User: The target is YigI, a medium/long-chain acyl-CoA thioesterase, an enzyme that cuts the thioester bond linking fatty acyl chains to coenzyme A. The chain used here may be only one domain of it. The binder is a 94-residue minibinder. These are the two starting sequences.
Target: MSDGSYLRSQPDEKYLIRDETGTQTLIGYVVDVSDGVHGRCYLDVGPQHTNRHNVLHGGVATCMLDNACGCTGSLTVDPSGRAPFLTVSMTTHFIAPGRPGRVWATGTVKGGGRSILYIDAVLEHEDGTVIATSTGVFKRVPQEKLT
Starting binder: NEEVEFLRDALARRHRYFLRVLERLRASTDPAERRELRKAARHTRRAMRVVLRMLNAETGVFDPELEEEEEDLNSDNENEDFEASAEYFRRALQ

Here is the predicted structure of the unmutated complex.
């Protein structure tokens, strides 16, 4: 019998964006657009992501939060999740240490208009334990420049 | 057509989320929560309009009112008719 636990842990590949940018390849996070409204990304935290105390590096956590926000903004104008958004500002609060294993960052639109979106995000372990939160302001690049 | 299927799926996923937001809105008595749910509904409705415009372009449907419609994302109108929107997009998915 195949390993059913392995299959249950697999994300739905048709909604995943892998290795699209050098930053994504370097860090190893995966973007997940399966929700359709909330942009998400996950990272399997390993030794390459931790600081000298085996805790998820704050810069990596911030990168994941930023990407979840950009994806969330993208989904408001592009169902593929690939429309570029620029980070104008972002504030991160680190709540608890990130530990090895899979972590998820999820974005939520809080307000804005056509050009500027206010997007919050949360980074958490799979059990729902919050590692960090962010608030930010993101700017849309016009749609006609994306082909 | 693969692109049409993709766009219909994208619209359907947003519509399901929109309906969940409306369900929570109907159940809520907390004014602060209701305000946040109305914001979520307006942002989701805008996203559904974007997808439907793309779908209409791909299938040759032209709806000038949809093309020009803008969402007031900062509105705080308690009486906004999200139920009419839910029905409109349900029909578009038929």
């Amino acid at each position: 019998m195949s390993d059913g636990s392995y299959l249950r842990s697999q994300p739905d590949e048709k909604y995943l964006i892998r290795d699209e940018t050098g930053t994504q390849t370097l860090i190893g996070y995966v973007v997940d657009v399966s929700d359709g409204v909330h942009g998400r990304c996950y990272l399997d935290v390993g030794p390459q992501h931790t600081n000298r105390h085996n805790v998820l590096h704050g810069g990596v956590a911030t990168c994941m939060l930023d990407n979840a926000c950009g994806c969330t903004g993208s989904l408001t104008v592009d169902p593929s999740g690939r429309a570029p958004f620029l980070t104008v500002s972002m504030t991160t609060h680190f709540i608890a240490p990130g530990r090895p294993g899979r972590v998820w960052a999820t974005g939520t639109v809080k307000g804005g208009g056509r050009s500027i979106l206010y997007i919050d995000a949360v980074l958490e372990h799979e059990d729902g334990t919050v590692i960090a939160t962010s608030t930010g302001v993101f700017k849309r690049v016009p749609q006609e420049k994306l082909t | 057509n693969e692109e049409v299927e993709f766009l219909r799926d994208a619209l359907a996923r947003r519509h399901r989320y929109f309906l969940r937001v409306l369900e929570r809105l109907r159940a809520s008595t907390d004014p602060a929560e209701r305000r946040e749910l109305r914001k979520a509904a307006r942002h989701t409705r805008r996203a559904m309009r974007v997808v439907l415009r793309m779908l209409n372009a791909e299938t040759g449907v032209f709806d000038p009112e949809l093309e020009e419609e803008e969402e007031d994302l900062n509105s705080d109108n308690e009486n906004e008719d999200f139920e009419a929107s839910a029905e409109y997009f349900r029909r578009a998915l038929q």
Where on the target does the binder sit, and how does it hold on?

Model: The site combines a short helical stretch of the target (L75, T76, V77), a strand (T108 to G111) and several loops, chiefly V33 to H38 and D78 to S80, with Y6, K14 and Y15 nearby. Two binder helices cover it. On helix 1, F6 packs on the target's P79 and S80, D9 hydrogen-bonds to Y15, R13 and R14 reach backbone groups in the loops, and Y17 meets V37 and H38. On helix 2, E36 forms a salt bridge with K110, H43 packs on V109 and G111, V50 packs on V77, and V51 and M54 pack on P79. The structures are modelled, and every verdict on binding is likewise computed, from how a structure prediction model scored the interface; nothing here has been measured.

User: The first round changes two helix 2 residues of the starting design, A47→W + M54→K. What happens?

Model: This pair is predicted to bind far more weakly, so the starting design remains the working design. A47 only grazes the target's L75 and T76, while M54 packs on P79. With both mutations, the model no longer settles on a reliable docked position. Lysine puts a charge where a greasy side chain had covered a proline, which may hurt, but the large tryptophan arrived with it and the blame can't be divided.

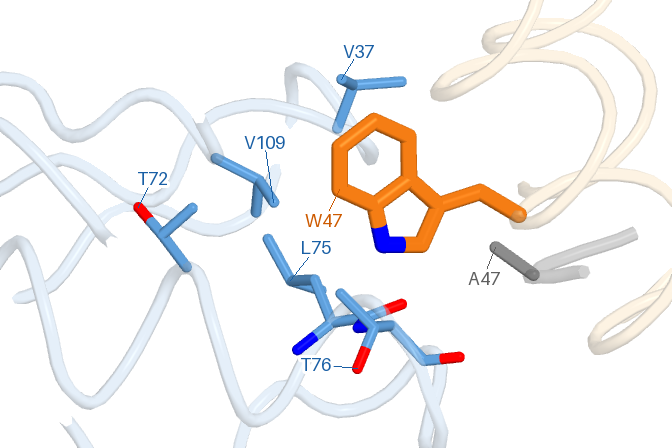
Close-up of A47→W, with the old side chain in gray, the new one in orange and the target's V37, T72, L75, T76 and V109 in blue. Each close-up shows one of several predicted models, with close polar atoms joined by dashes; only those that persist from model to model count as bonds in the text.

User: Next, on the same working design, F6→G + E70→D. F6 is on helix 1 and E70 is in a loop. How does that fare?

Model: It ranks far worse, and the working design is unchanged. F6 had packed on the target's P79 and S80, and E70 had formed a salt bridge with R114. The variant has no dependable pose. Glycine has no side chain to cover the proline, a likely part of the problem, though the shortened acid at 70 was never tested separately.

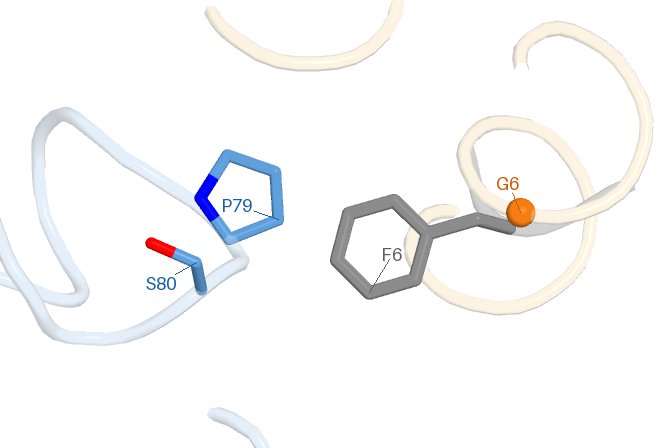
Close-up of F6→G beside the target's P79 and S80.

User: The next round is a single mutation, V50→L on helix 2. Does one extra carbon matter?

Model: In the prediction it matters a lot: the variant comes out far behind, and V50 stays. Valine packs on the target's V77 here, and leucine is just as hydrophobic, yet the model loses its confident placement of the binder. The contacts don't explain so large a drop.

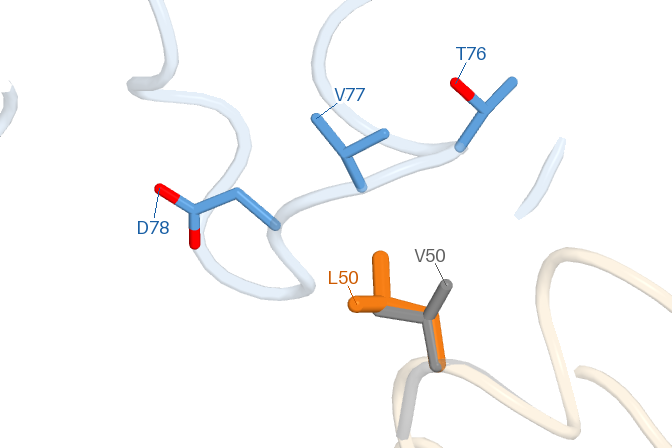
Close-up of V50→L, laid onto the earlier design's pose, with the target's T76, V77 and D78.

User: Now A40→E + H43→N, both on helix 2 and facing the target's strand and the loop at H38. What is the verdict?

Model: The pair is predicted to bind more tightly, and both mutations enter the working design. A40 had no steady partner, whereas E40 hydrogen-bonds to the target's H38 and packs on it. H43 had packed on V109 and G111; N43 instead hydrogen-bonds to the backbone of V109. The whole pose shifts too, with some contacts gained and others lost elsewhere. New polar partners at the strand and at H38 plausibly help, but the two mutations can't be ranked against each other.

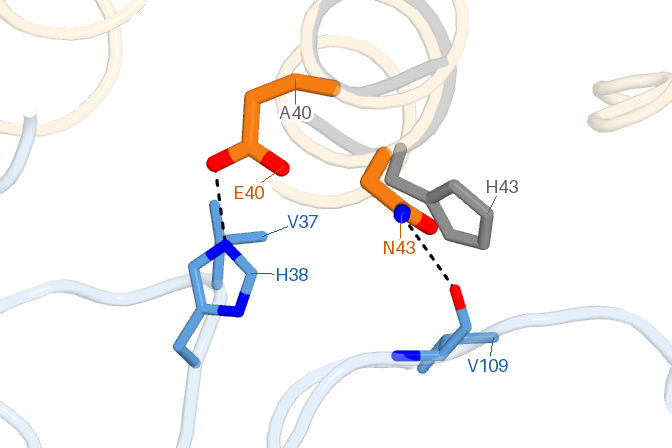
Close-up of H43→N and A40→E, with the old binder laid onto the new pose, beside the target's V37, H38 and V109.

User: With E40 and N43 in place, the next round tries L73→I, in the loop near the end of the binder. Does the branched side chain change anything?

Model: It ranks about level with the working design, so L73 is kept. L73 lightly touches the target's V109 and G111, while I73 packs on V109, K110 and G111, and the neighbouring N74 picks up a hydrogen bond to the backbone of K110. Against that, R13 stops packing on S34. Gains and losses may roughly cancel.

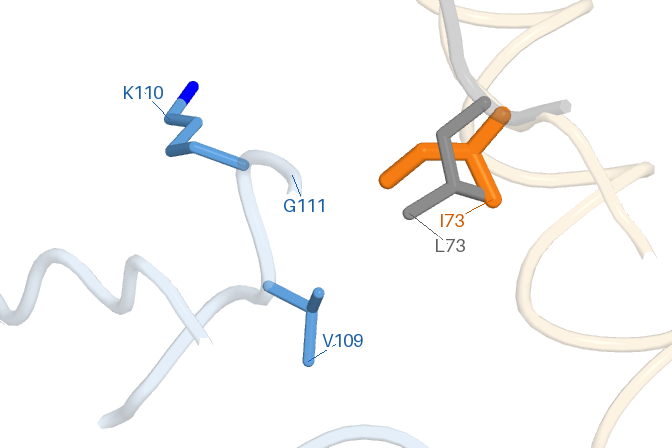
Close-up of L73→I with the target's V109, K110 and G111.

User: Then A47→L + V50→L. Position 47 has already been tried as tryptophan and position 50 as leucine, in other settings. How does this combination do?

Model: It comes out ahead in the prediction, and both leucines are carried forward. A47 only brushed the target's G36 and V37; L47 packs on V37 and T76. Position 50 packs on V77 before and after. F6 also regains S80, and R13 regains its hydrogen bond to the backbone of V33, although N43 loses its bond to V109. The clearest local change is the added hydrophobic cover at 47, but this round alone doesn't prove that it drives the gain.

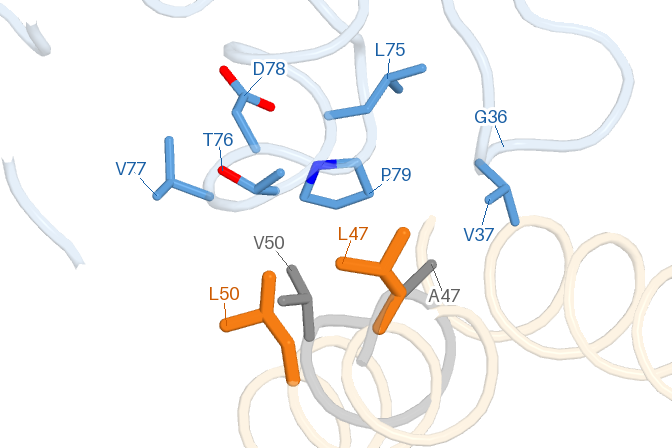
Close-up of V50→L and A47→L with the target's G36, V37, L75, T76, V77, D78 and P79.

User: The next round takes two acidic residues and makes them hydrophobic: D9→M on helix 1 + E40→F on helix 2. What does the model say?

Model: The variant ranks far worse, and both acids stay. In the working design D9 forms a salt bridge with the target's K14 and also hydrogen-bonds to and packs on Y15, while E40 hydrogen-bonds to H38. With both replaced, no trustworthy pose emerges. Neither methionine nor phenylalanine can supply the lost charge, which probably counts against the pair, though the damage can't be assigned to one site.

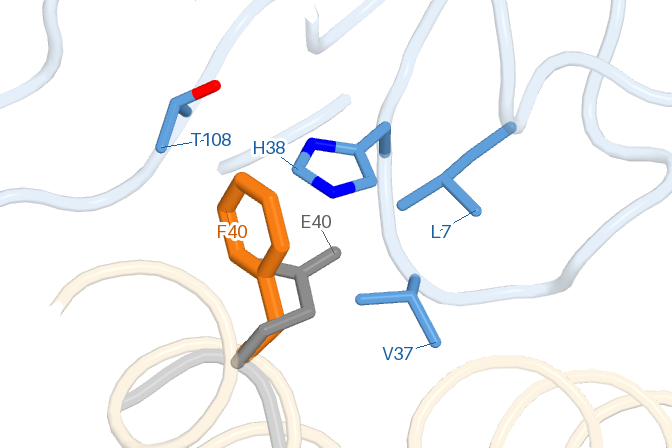
Close-up of E40→F, laid onto the earlier design's pose, with the target's L7, V37, H38 and T108.

User: What about R20→Y + L73→I? R20 is on helix 1, near the start of the target chain, and the isoleucine returns on a changed background.

Model: This one is predicted to bind more tightly, and Y20 and I73 both join the working design. R20 had hydrogen-bonded to S9 and to the backbone of L7, and packed on L7. Y20 instead packs on the target's Y6, where Y17 now packs as well. The pose shifts, and the E36 salt bridge to K110 is present again. Position 73 shows no steady contact on either side of the change, and isoleucine there was neutral earlier, so the aromatic contact at 20 is the likelier source of the gain, without being proven.

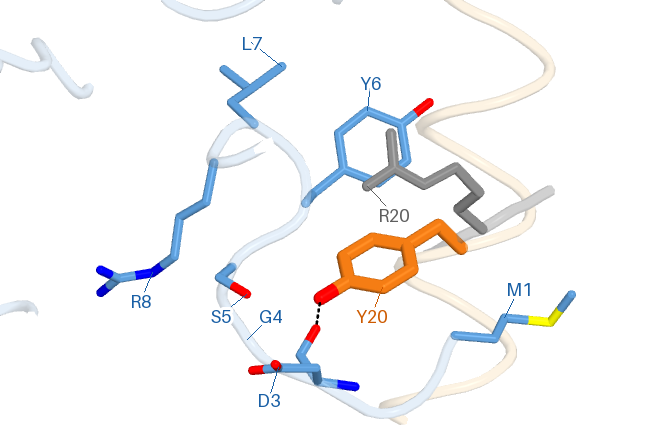
Close-up of R20→Y with the target's M1, D3, G4, S5, Y6, L7 and R8.

User: Next come E23→A on helix 1 + E40→R on helix 2. The second flips a charge beside H38. Is that tolerated?

Model: Not according to the prediction: the pair falls far behind, and the working design stands. E23 has no steady contact with the target, while E40 hydrogen-bonds to H38. The variant gives no reliable pose. Reversing the charge at 40 is the more obvious suspect, but E23→A came along and was not tested by itself.

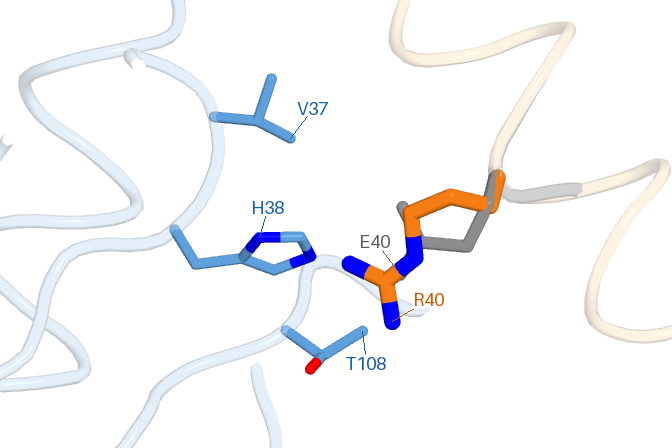
Close-up of E40→R, laid onto the earlier design's pose, with the target's V37, H38 and T108.

User: A single reversal follows, L47→A, with everything else in the working design left alone. What does that show?

Model: The variant is predicted to bind far more weakly, so L47 stays. Leucine packs on the target's V37 and T76; alanine only skims G36 and V37. F6 also loses S80, and R13 loses its hydrogen bonds to the backbone of V33 and S34, while L50 gains P79. Because only one residue changed, this is direct computed evidence that the design depends on L47, probably because alanine is too small to fill the same space.

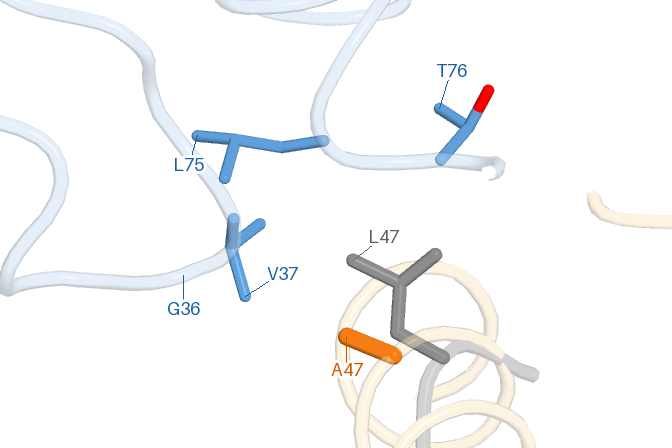
Close-up of L47→A with the target's G36, V37, L75 and T76.

User: Now E36→D + L50→F, again on helix 2. One shortens an acid and the other brings in an aromatic ring. The result?

Model: It ranks far worse, and neither mutation is kept. E36 forms the salt bridge with the target's K110, and L50 packs on V77. The model finds no convincing pose for the variant. A shorter acid may reach K110 less well, and a bulky ring may fit poorly at V77, but the pair doesn't say which matters.

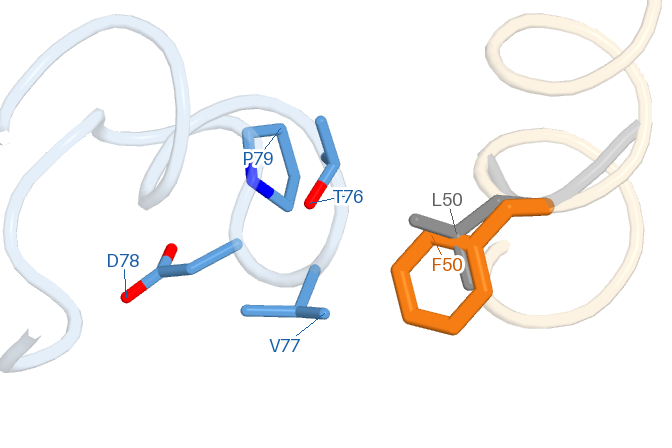
Close-up of L50→F, laid onto the earlier design's pose, with the target's T76, V77, D78 and P79.

User: And L50→V, putting back the starting residue at that position while L47 remains?

Model: It makes practically no difference to the ranking, and L50 is kept. Both side chains pack on the target's V77, and with valine R46 also packs on T76. Two hydrophobic residues of similar size seem interchangeable on this background.

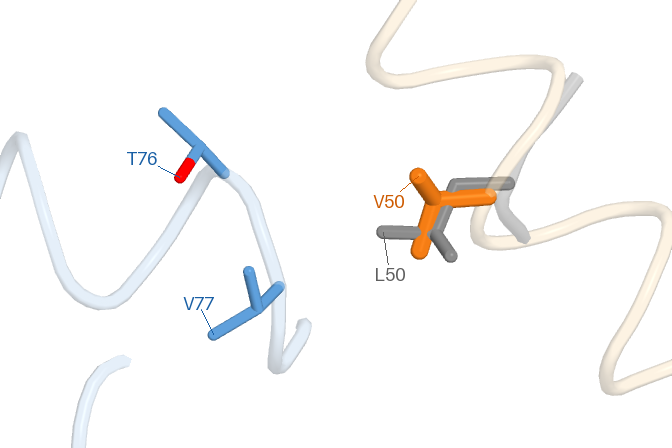
Close-up of L50→V with the target's T76 and V77.

User: The next mutation is K39→R on helix 2. It keeps a positive charge close to the target's K110. Does it change the prediction?

Model: Yes, the variant ranks better, and R39 goes into the working design. K39 sat near K110 without packing on it. R39 is still a like charge close by, but it now packs on K110. The larger side chain's added contact may outweigh the repulsion.

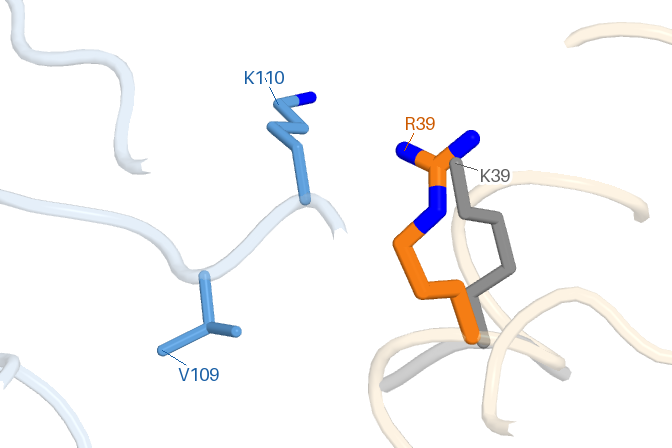
Close-up of K39→R with the target's V109 and K110.

User: R24→F is next, on helix 1. R24 has no steady contact with the target. Is the position free to change?

Model: Apparently not to phenylalanine: the variant comes out far behind, and R24 stays. The confident pose disappears, and since R24 touched nothing steadily, the contacts offer no explanation.

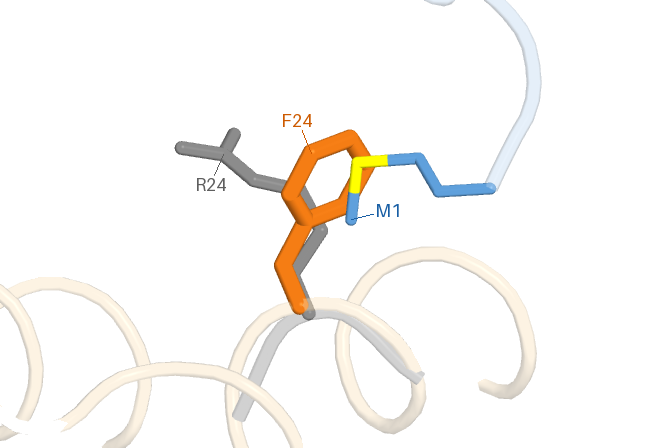
Close-up of R24→F, laid onto the earlier design's pose, with the target's M1.

User: Then R24→A + T44→S, which trims a side chain on each helix. How does that go?

Model: It is also predicted to bind far more weakly, and the working design holds. T44 packs on the target's V37, and serine lacks the methyl group that threonine can offer there. That could contribute, but the model gives no dependable pose, and the R24 change is mixed in.

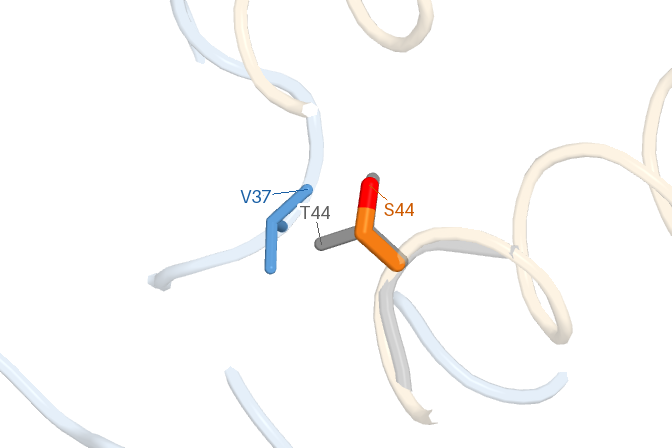
Close-up of T44→S, laid onto the earlier design's pose, with the target's V37.

User: And Y20→M + R46→A, one on each helix?

Model: The pair ranks far worse, so Y20 and R46 remain. Y20 packs on the target's Y6, while M20 hardly meets it. R46 lightly touches T76 and V109, and A46 has no steady contact. I73 also loses G111, and N74 loses its bond to the backbone of K110, even though N43 regains V109. Losing the aromatic ring beside Y6 is a plausible cause, with R46→A as a confounder.

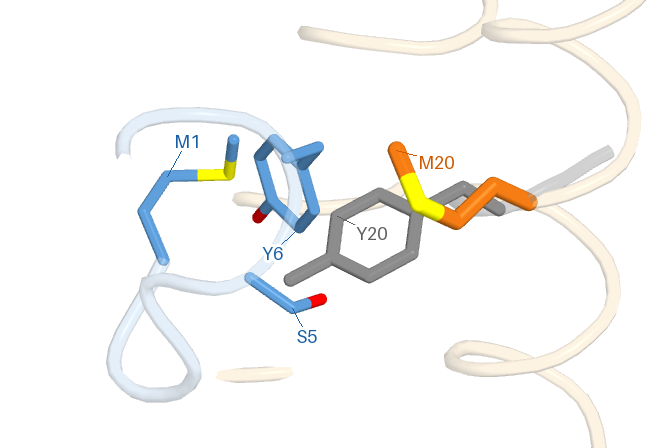
Close-up of Y20→M with the target's M1, S5 and Y6.

User: So which design is best overall, and how does it compare with the start?

Model: The best is the working design as it stood once R39 was added. It carries R20→Y, K39→R, A40→E, H43→N, A47→L, V50→L and L73→I, and it ranks far better than the starting design, with a confidently predicted interface.
Final binder: NEEVEFLRDALARRHRYFLYVLERLRASTDPAERRELRREARNTRRLMRLVLRMLNAETGVFDPELEEEEEDINSDNENEDFEASAEYFRRALQ

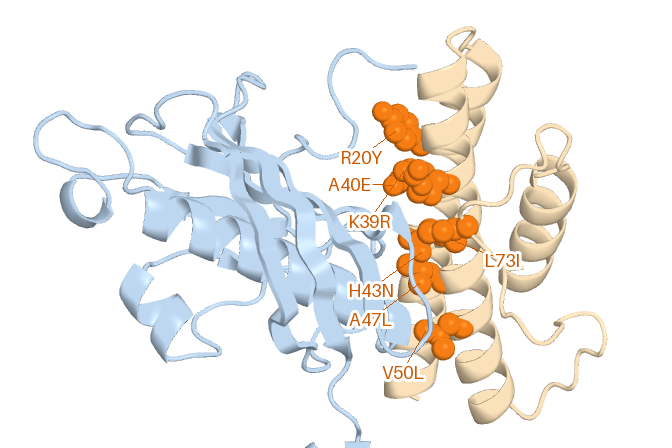
The whole final complex, with the target in pale blue, the binder in pale orange and the side chains that differ from the start as orange spheres.

User: What does this target want from a binder, then?

Model: The predictions favor a hydrophobic centre on helix 2. Position 47 has the clearest support: leucine packs on the target's V37 and T76, and cutting it back to alanine alone is very costly. Position 50 wants a medium-sized hydrophobic residue against V77. Valine and leucine are equivalent once L47 is present, though leucine alone failed in the starting design. Phenylalanine there also failed, but alongside E36→D.

Around that centre, the predictions favor matched polar contacts. An acid at 40 suits H38; both replacements of E40 failed, each with a second mutation. Acids at 9 and 36 suit the K14/Y15 area and K110, again with only paired evidence. Arginine at 39 is favored over lysine, as it packs on K110 despite the like charge.

At the edges, an aromatic residue at 20 suits Y6, and F6 covers P79 and S80, though neither was tested in isolation. M54 and V51 also pack on P79; V51 was never varied, nor were R13, R14 and Y17, so their roles rest on modelled contacts alone.

What to avoid is shrinking L47, and, more tentatively, removing the acids at 9 and 40 or placing a charge at 54. Be careful with R24 as well: phenylalanine alone was very costly there, although no contact explains why. A residue that seems to touch nothing isn't necessarily free to change.